# Reading a minibinder's interface, mutation by mutation

Our target is the AlpA family phage regulatory protein from Pseudomonas.

Target sequence: MAYATKLNHPEIAHEAPQQFIKLSAVKELTTLSTSEIYRRIATGNFPKQVMLGPKSSVWVMLEIFEWQRAQIEAREGQKK

Starting minibinder: QSPSKVTIEDLRKLYNYLQQDKKNFTINLMFFAYYGASSPELAKEAYELLEELLKNKKLSEEAREYTKRVMRVLKQFQ

Co-folded model of the target and the binder:
Amino acid sequence: MAYATKLNHPEIAHEAPQQFIKLSAVKELTTLSTSEIYRRIATGNFPKQVMLGPKSSVWVMLEIFEWQRAQIEAREGQKK
Amino acid sequence: QSPSKVTIEDLRKLYNYLQQDKKNFTINLMFFAYYGASSPELAKEAYELLEELLKNKKLSEEAREYTKRVMRVLKQFQ
Repeated sequence: MAYATKLNHPEIAHEAPQQFIKLSAVKELTTLSTSEIYRRIATGNFPKQVMLGPKSSVWVMLEIFEWQRAQIEAREGQKK
Repeated sequence: QSPSKVTIEDLRKLYNYLQQDKKNFTINLMFFAYYGASSPELAKEAYELLEELLKNKKLSEEAREYTKRVMRVLKQFQ
């Protein structure tokens, strides 16, 4: 499964395994509400969930971190 | 297949960056959490290290709040 690139720290030789997280963890990491998450998904502005089964939605943890990093970097690029 | 194992030494290196580089705190915390979530044992160690970090009264309120959020996520991996 190739949903995300790995987050590789230049000083760490080992690779972390691919981790899936549920909505509750996504909300903790991003501080977004459930409705805001799905609104951003609908507009193509947030990582889409992965369906592990008909009743089970998860997110790739790396994609959430890359999204968060991009938000921080965009904010920094707006400073003058 | 399991990837190469992240070690406690790796985690402690990341913890040092978290303590020393306050300009990149959020990014360093993201690395720390990502590597800490690699196994239940590492998640427990990561959680405990962040408990120690929260004793640092020089952390901004924003950094403190985000650290607590990451700790709740790490608890789910234990």

Every structure and binding outcome we discuss comes from computation rather than experiment.

## 1. Tyr34 to Phe

We begin in binder helix 2, changing Tyr34 to Phe. The tyrosine rests against target Leu7, Ala16, Leu62 and Phe65. With this mutation installed, we get a poorer predicted binder than our baseline, the starting design.

The ring gains target Met61 but leaves Leu7 and Phe65. Only a hydroxyl is missing, so perhaps this spot favors a polar group.

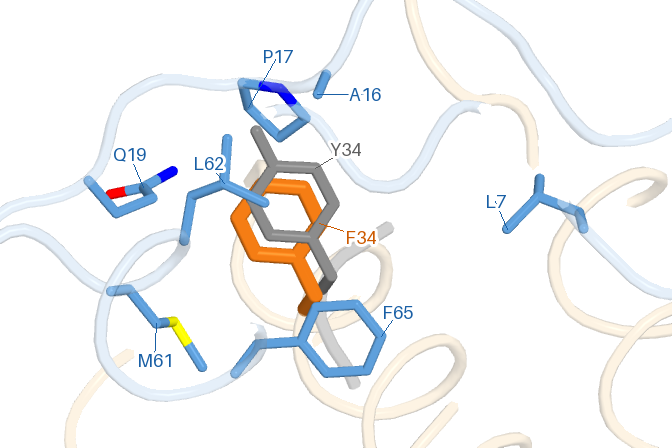
Binder Tyr34 (gray) to Phe (orange), with target residues in blue, including Leu7, Met61, Leu62 and Phe65. Throughout, dashed lines are the polar contacts of just the one model drawn; only those that persist from model to model count as bonds in the text.

## 2. Phe31 to Leu, Ser38 to Lys

Now take two helix 2 mutations, Phe31 to Leu and Ser38 to Lys. The phenylalanine touches target Leu7, Asn8 and His9; the serine touches target Pro17. This variant is predicted to be a far worse binder than the baseline.

Its placement on the target is too uncertain to read contacts, and we cannot separate the mutations. We keep neither.

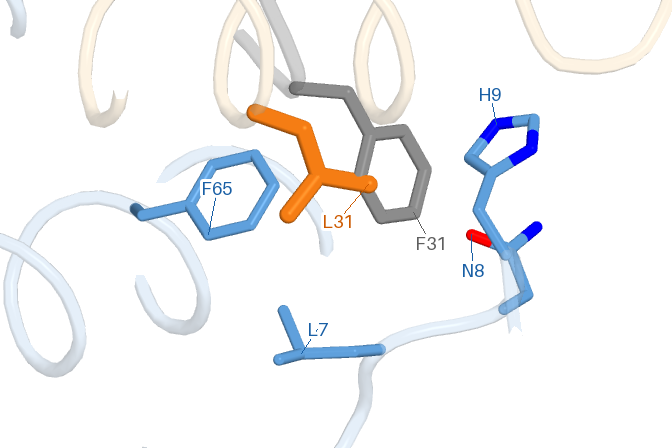
Binder Phe31 to Leu, with target Leu7, Asn8, His9 and Phe65.

## 3. Ser38 to Phe, Tyr66 to Gln

Here we pair Ser38 to Phe, beside target Pro17, with Tyr66 to Gln in helix 4. The tyrosine touches target Leu29 and hydrogen-bonds to its backbone. Under these mutations, predicted affinity goes down, so the baseline stands.

Binder Phe38 reaches target Ala16 and Pro17, but binder Gln66 finds no stable partner, and binder Arg69 loses its salt bridge to target Glu28. Those losses may outweigh the added packing.

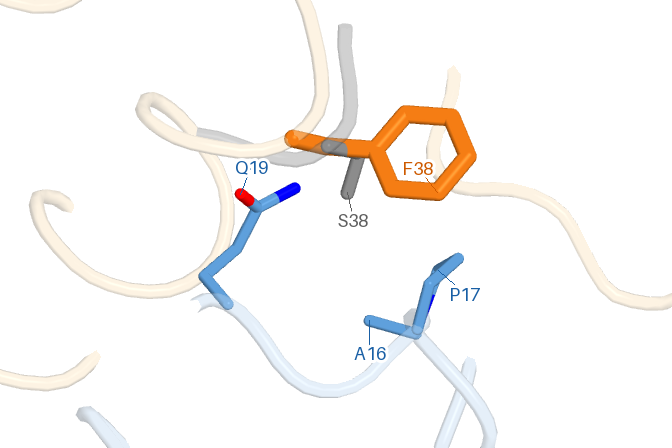
Binder Ser38 to Phe, with target Ala16, Pro17 and Gln19.

## 4. Ser4 to Gly

Next comes Ser4 to Gly, in a binder loop that only grazes target His14 and Glu15. The binder bearing glycine is expected to stick about as well as the baseline.

Glycine brushes the same residues, suggesting that serine's side chain contributes little. We leave the baseline alone.

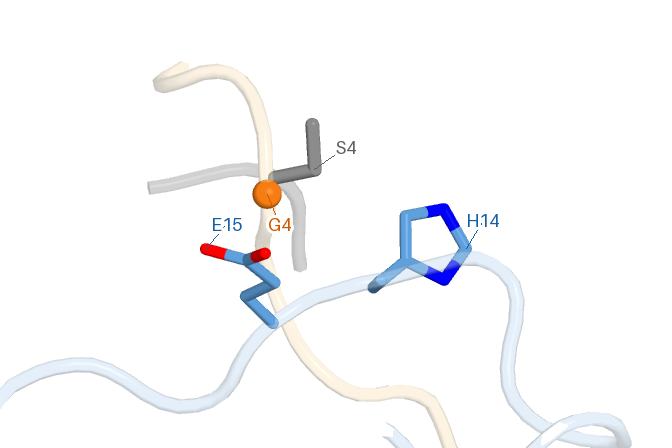
Binder Ser4 to Gly, with target His14 and Glu15.

## 5. Tyr34 to Asn

Back in helix 2, we change Tyr34 to Asn, removing the ring that lies against target Leu7, Ala16, Leu62 and Phe65. For this variant, predicted binding improves, and it becomes our baseline.

Binder Asn34 hydrogen-bonds to the backbone of target Pro17, while its own backbone bonds to target Gln19. It also touches target Met61 and Leu62. Loops often leave backbone groups available for bonding, and a short amide plausibly satisfies this one better than a ring does.

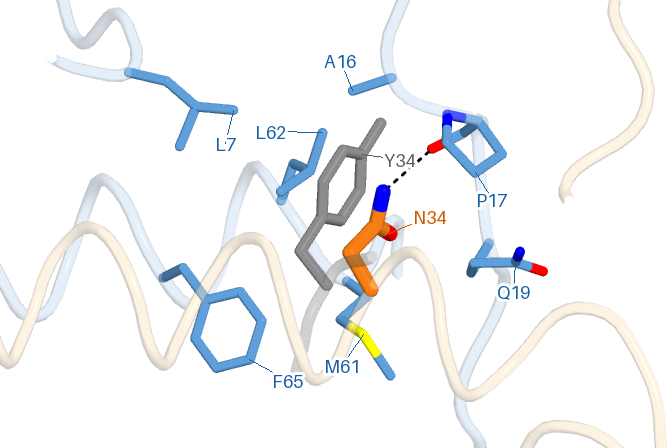
Binder Tyr34 to Asn, with target residues including Pro17, Gln19, Met61 and Leu62.

## 6. Ser38 to Gln

One helical turn along, consider Ser38 to Gln. In our new baseline, the serine hydrogen-bonds to target Gln19. With glutamine installed, the binder is predicted to be inferior, so serine stays.

Glutamine keeps that bond and touches target Pro17, but binder Asn34 loses its contacts with target Gln19 and Met61. The longer side chain may unsettle its neighbor's fit.

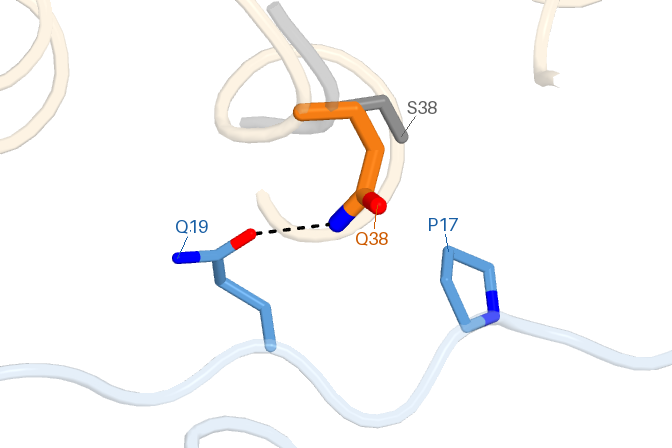
Binder Ser38 to Gln, with target Pro17 and Gln19.

## 7. Asp10 to Ala

Turn to helix 1 and Asp10 to Ala. The aspartate leans on target Ile12 and hydrogen-bonds to target His14. Against our target, this variant is modelled as a far worse binder than the baseline, and we drop it.

Alanine scarcely reaches Ile12, the binder shifts, and its Tyr17 loses a hydrogen bond to target Glu11. The aspartate probably helps align helix 1 with this target loop.

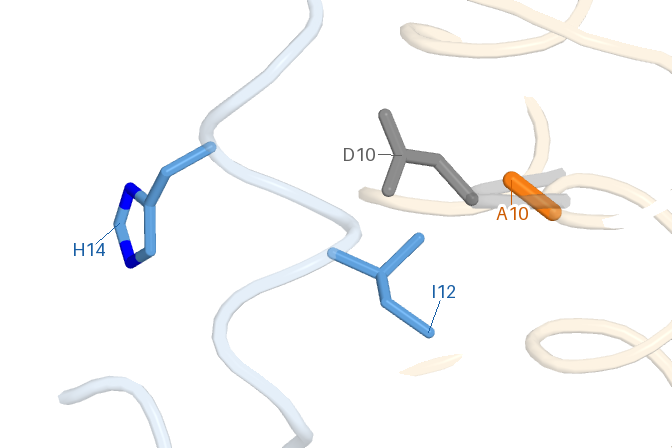
Binder Asp10 to Ala, with target Ile12 and His14.

## 8. Gln76 to Leu

In helix 4, we change Gln76 to Leu. Glutamine hydrogen-bonds to target Ser24 and touches target Ala25. Under this mutation, computed affinity holds roughly steady, and the baseline stays.

Leucine retains the Ala25 contact without the bond. That bond may be worth little, as often happens where water can substitute.

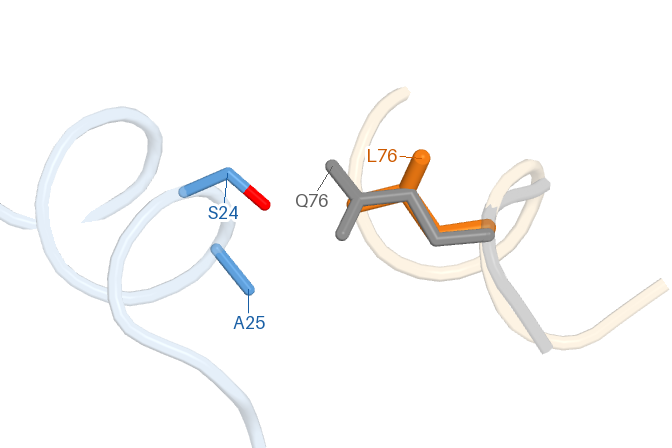
Binder Gln76 to Leu, with target Ser24 and Ala25.

## 9. Phe31 to Arg, Phe77 to Met

Now two rings change together: Phe31 to Arg in helix 2, and Phe77 to Met in helix 4. The first currently touches target Leu7, the second target Ile21 and Met61. The binder bearing both is predicted to stick better than the baseline, and replaces it.

Binder Arg31 lies against target Leu7 and His9 and hydrogen-bonds to the backbone of target Lys6. Binder Met77 keeps only target Ile21. Arginine's long stem and polar tip may suit the loop, but no variant isolates either mutation.

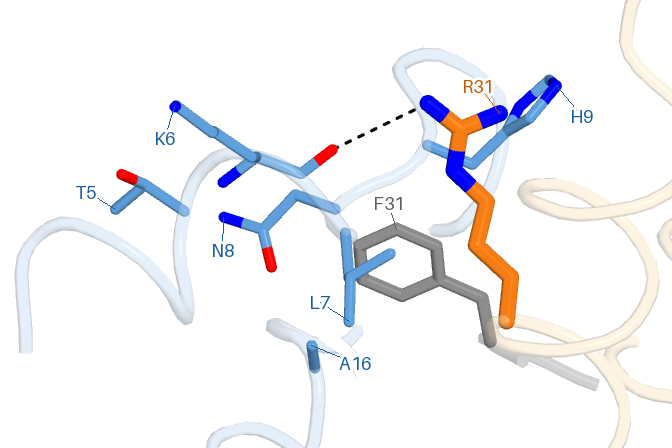
Binder Phe31 to Arg, with target residues including Lys6, Leu7 and His9.

## 10. Gln76 to Met

What about Gln76 to Met? This binder glutamine now hydrogen-bonds to target Ser24 and the backbone of target Ala25. For this variant, predicted binding is essentially unchanged, so we keep glutamine.

Methionine settles against target Ser24, Ala25 and Glu28. As with leucine, nonpolar contact seems a fair exchange for hydrogen bonding here.

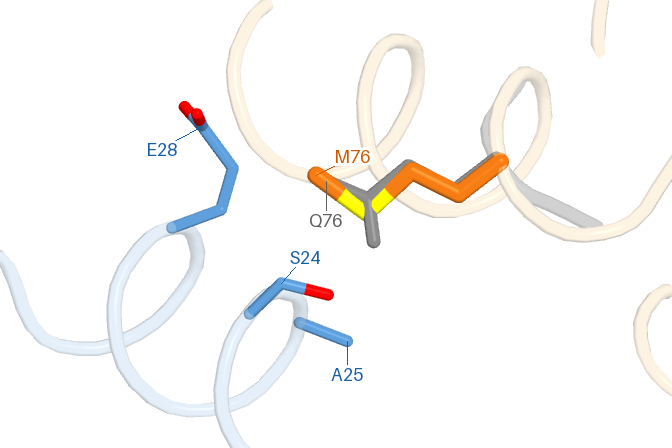
Binder Gln76 to Met, with target Ser24, Ala25 and Glu28.

## 11. Val6 to Ser, Asn34 to Tyr

We next combine Val6 to Ser, in the binder's opening loop, with Asn34 to Tyr. Valine touches target His14; asparagine bonds to target Pro17 and Gln19. With both installed, we have a far inferior predicted binder, and keep neither.

Serine makes no lasting contact. Tyrosine bonds to the target backbone at Ala16 instead of Pro17, while binder Tyr35 loses its own Ala16 bond. The ring may disrupt this network, though losing valine could also matter.

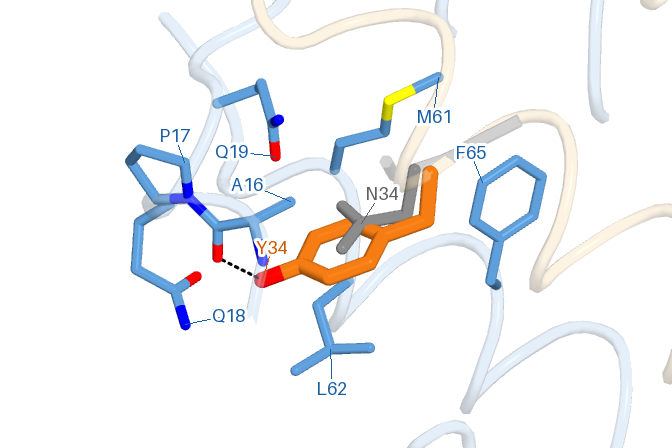
Binder Asn34 to Tyr, with target residues including Ala16, Pro17, Gln19 and Leu62.

## 12. Lys58 to Pro

Lys58 to Pro changes a binder loop residue with no consistent target contact. This variant is predicted to be about as good a binder as the baseline, which we retain.

Proline finds no partner either. It restricts the backbone, but this loop apparently accommodates that.

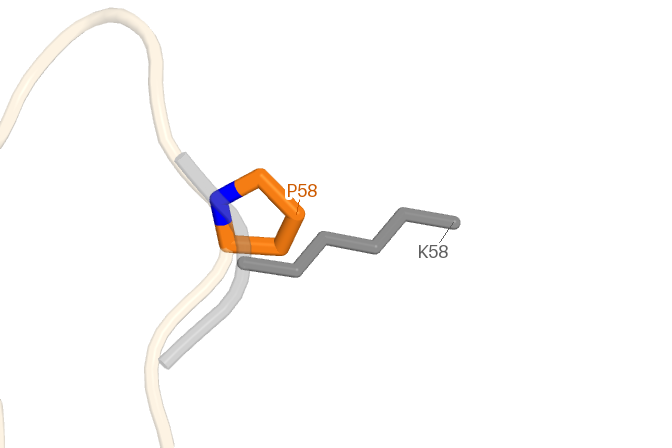
Binder Lys58 to Pro, with no target residue near enough to draw.

## 13. Arg31 to Tyr, Asn34 to Tyr

Now helix 2 receives Arg31 to Tyr and Asn34 to Tyr. The outgoing residues bond to the target backbone at Lys6 and Pro17, respectively. Under this pair, modelled affinity falls sharply, so the baseline stands.

Both rings find packing, including against target Leu7, yet both bonds vanish, as does binder Ser38's bond to target Gln19. Packing seems a poor substitute for this network, although we cannot apportion the loss.

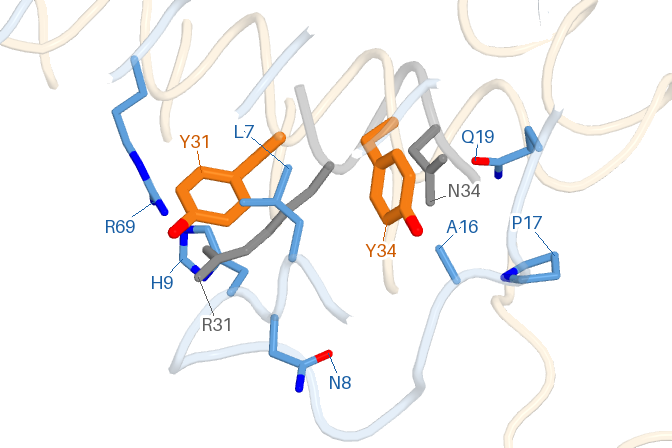
Binder Arg31 to Tyr and Asn34 to Tyr, with target residues including Leu7, His9, Ala16 and Pro17.

## 14. Ala37 to Val

Staying in helix 2, Ala37 to Val enlarges a residue touching target Gln19 and Met61. The binder bearing valine is expected to hold on about as well as the baseline, so alanine remains.

Valine meets the same two partners. There appears to be room for its extra methyl groups, but no reward.

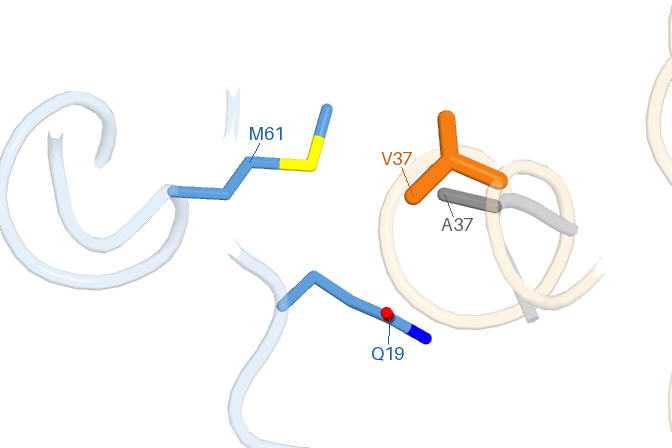
Binder Ala37 to Val, with target Gln19 and Met61.

## 15. Glu62 to Lys

In helix 4, Glu62 to Lys replaces a residue that forms a salt bridge with target Arg75. For this variant, predicted binding deteriorates, and we keep glutamate.

Lysine has no steady target partner. The likely explanation is electrostatic: we have exchanged an attraction for a positive charge near another positive charge.

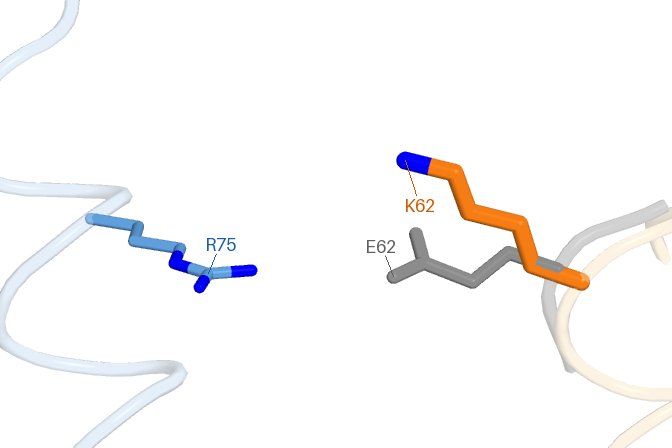
Binder Glu62 to Lys, with target Arg75.

## 16. Lys13 to Tyr

In helix 1, we change Lys13 to Tyr, where lysine rests on target Ile12. With tyrosine installed, the binder is predicted to be roughly equivalent, and the baseline stays.

The ring instead meets target His9 and Glu11, hydrogen-bonding to the latter. Meanwhile, binder Tyr35 and Gln76 each lose a bond to the target backbone, so gains and losses may cancel.

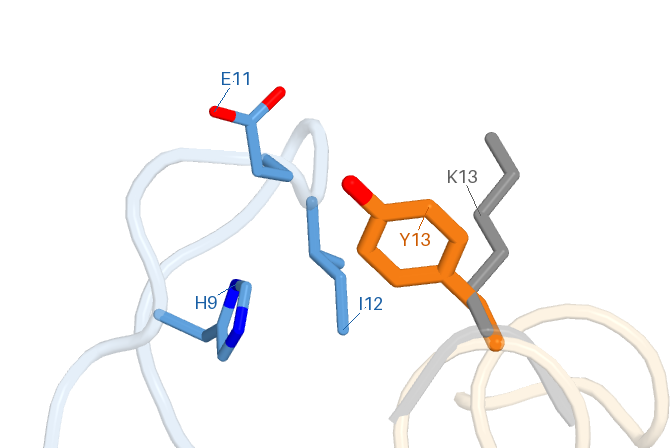
Binder Lys13 to Tyr, with target His9, Glu11 and Ile12.

## What this target wants

Our best design is variant 9, carrying Phe31 to Arg, Tyr34 to Asn and Phe77 to Met. It is predicted to bind far better than the starting design.

Final sequence: QSPSKVTIEDLRKLYNYLQQDKKNFTINLMRFANYGASSPELAKEAYELLEELLKNKKLSEEAREYTKRVMRVLKQMQ

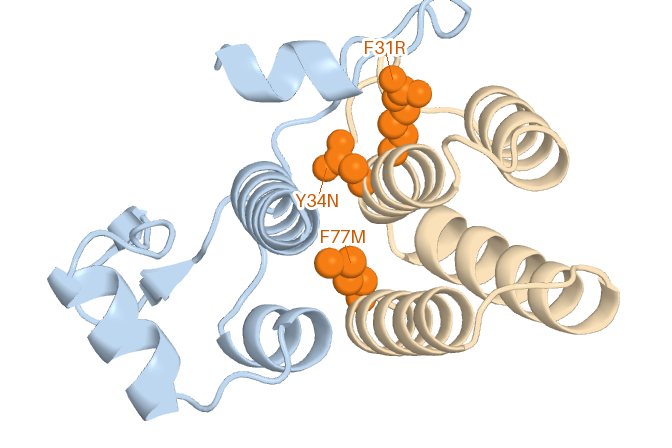
The final complex, with the target pale blue, the binder pale orange and side chains differing from the start as orange spheres.

Along the target's loop, the predictions favor polar binder residues: a short amide at 34, aspartate at 10 and a small serine at 38. They also favor arginine at 31 with methionine at 77, supported only as a pair. Binder Tyr17 and Tyr35 add packing and hydrogen bonds, though neither is varied here.

Against the target's helices, the predictions favor complementary charges: binder Glu62 facing target Arg75, and binder Arg69 and Arg72 facing target Glu28. Binder Met30 and Val73 supply nonpolar contact, while positions 4, 13, 37, 58 and 76 tolerate the mutations tried without clear gain.

So, for predicted binding, avoid aromatic rings at binder position 34, longer side chains at 38, trimming Asp10 to alanine and reversing the charge at 62.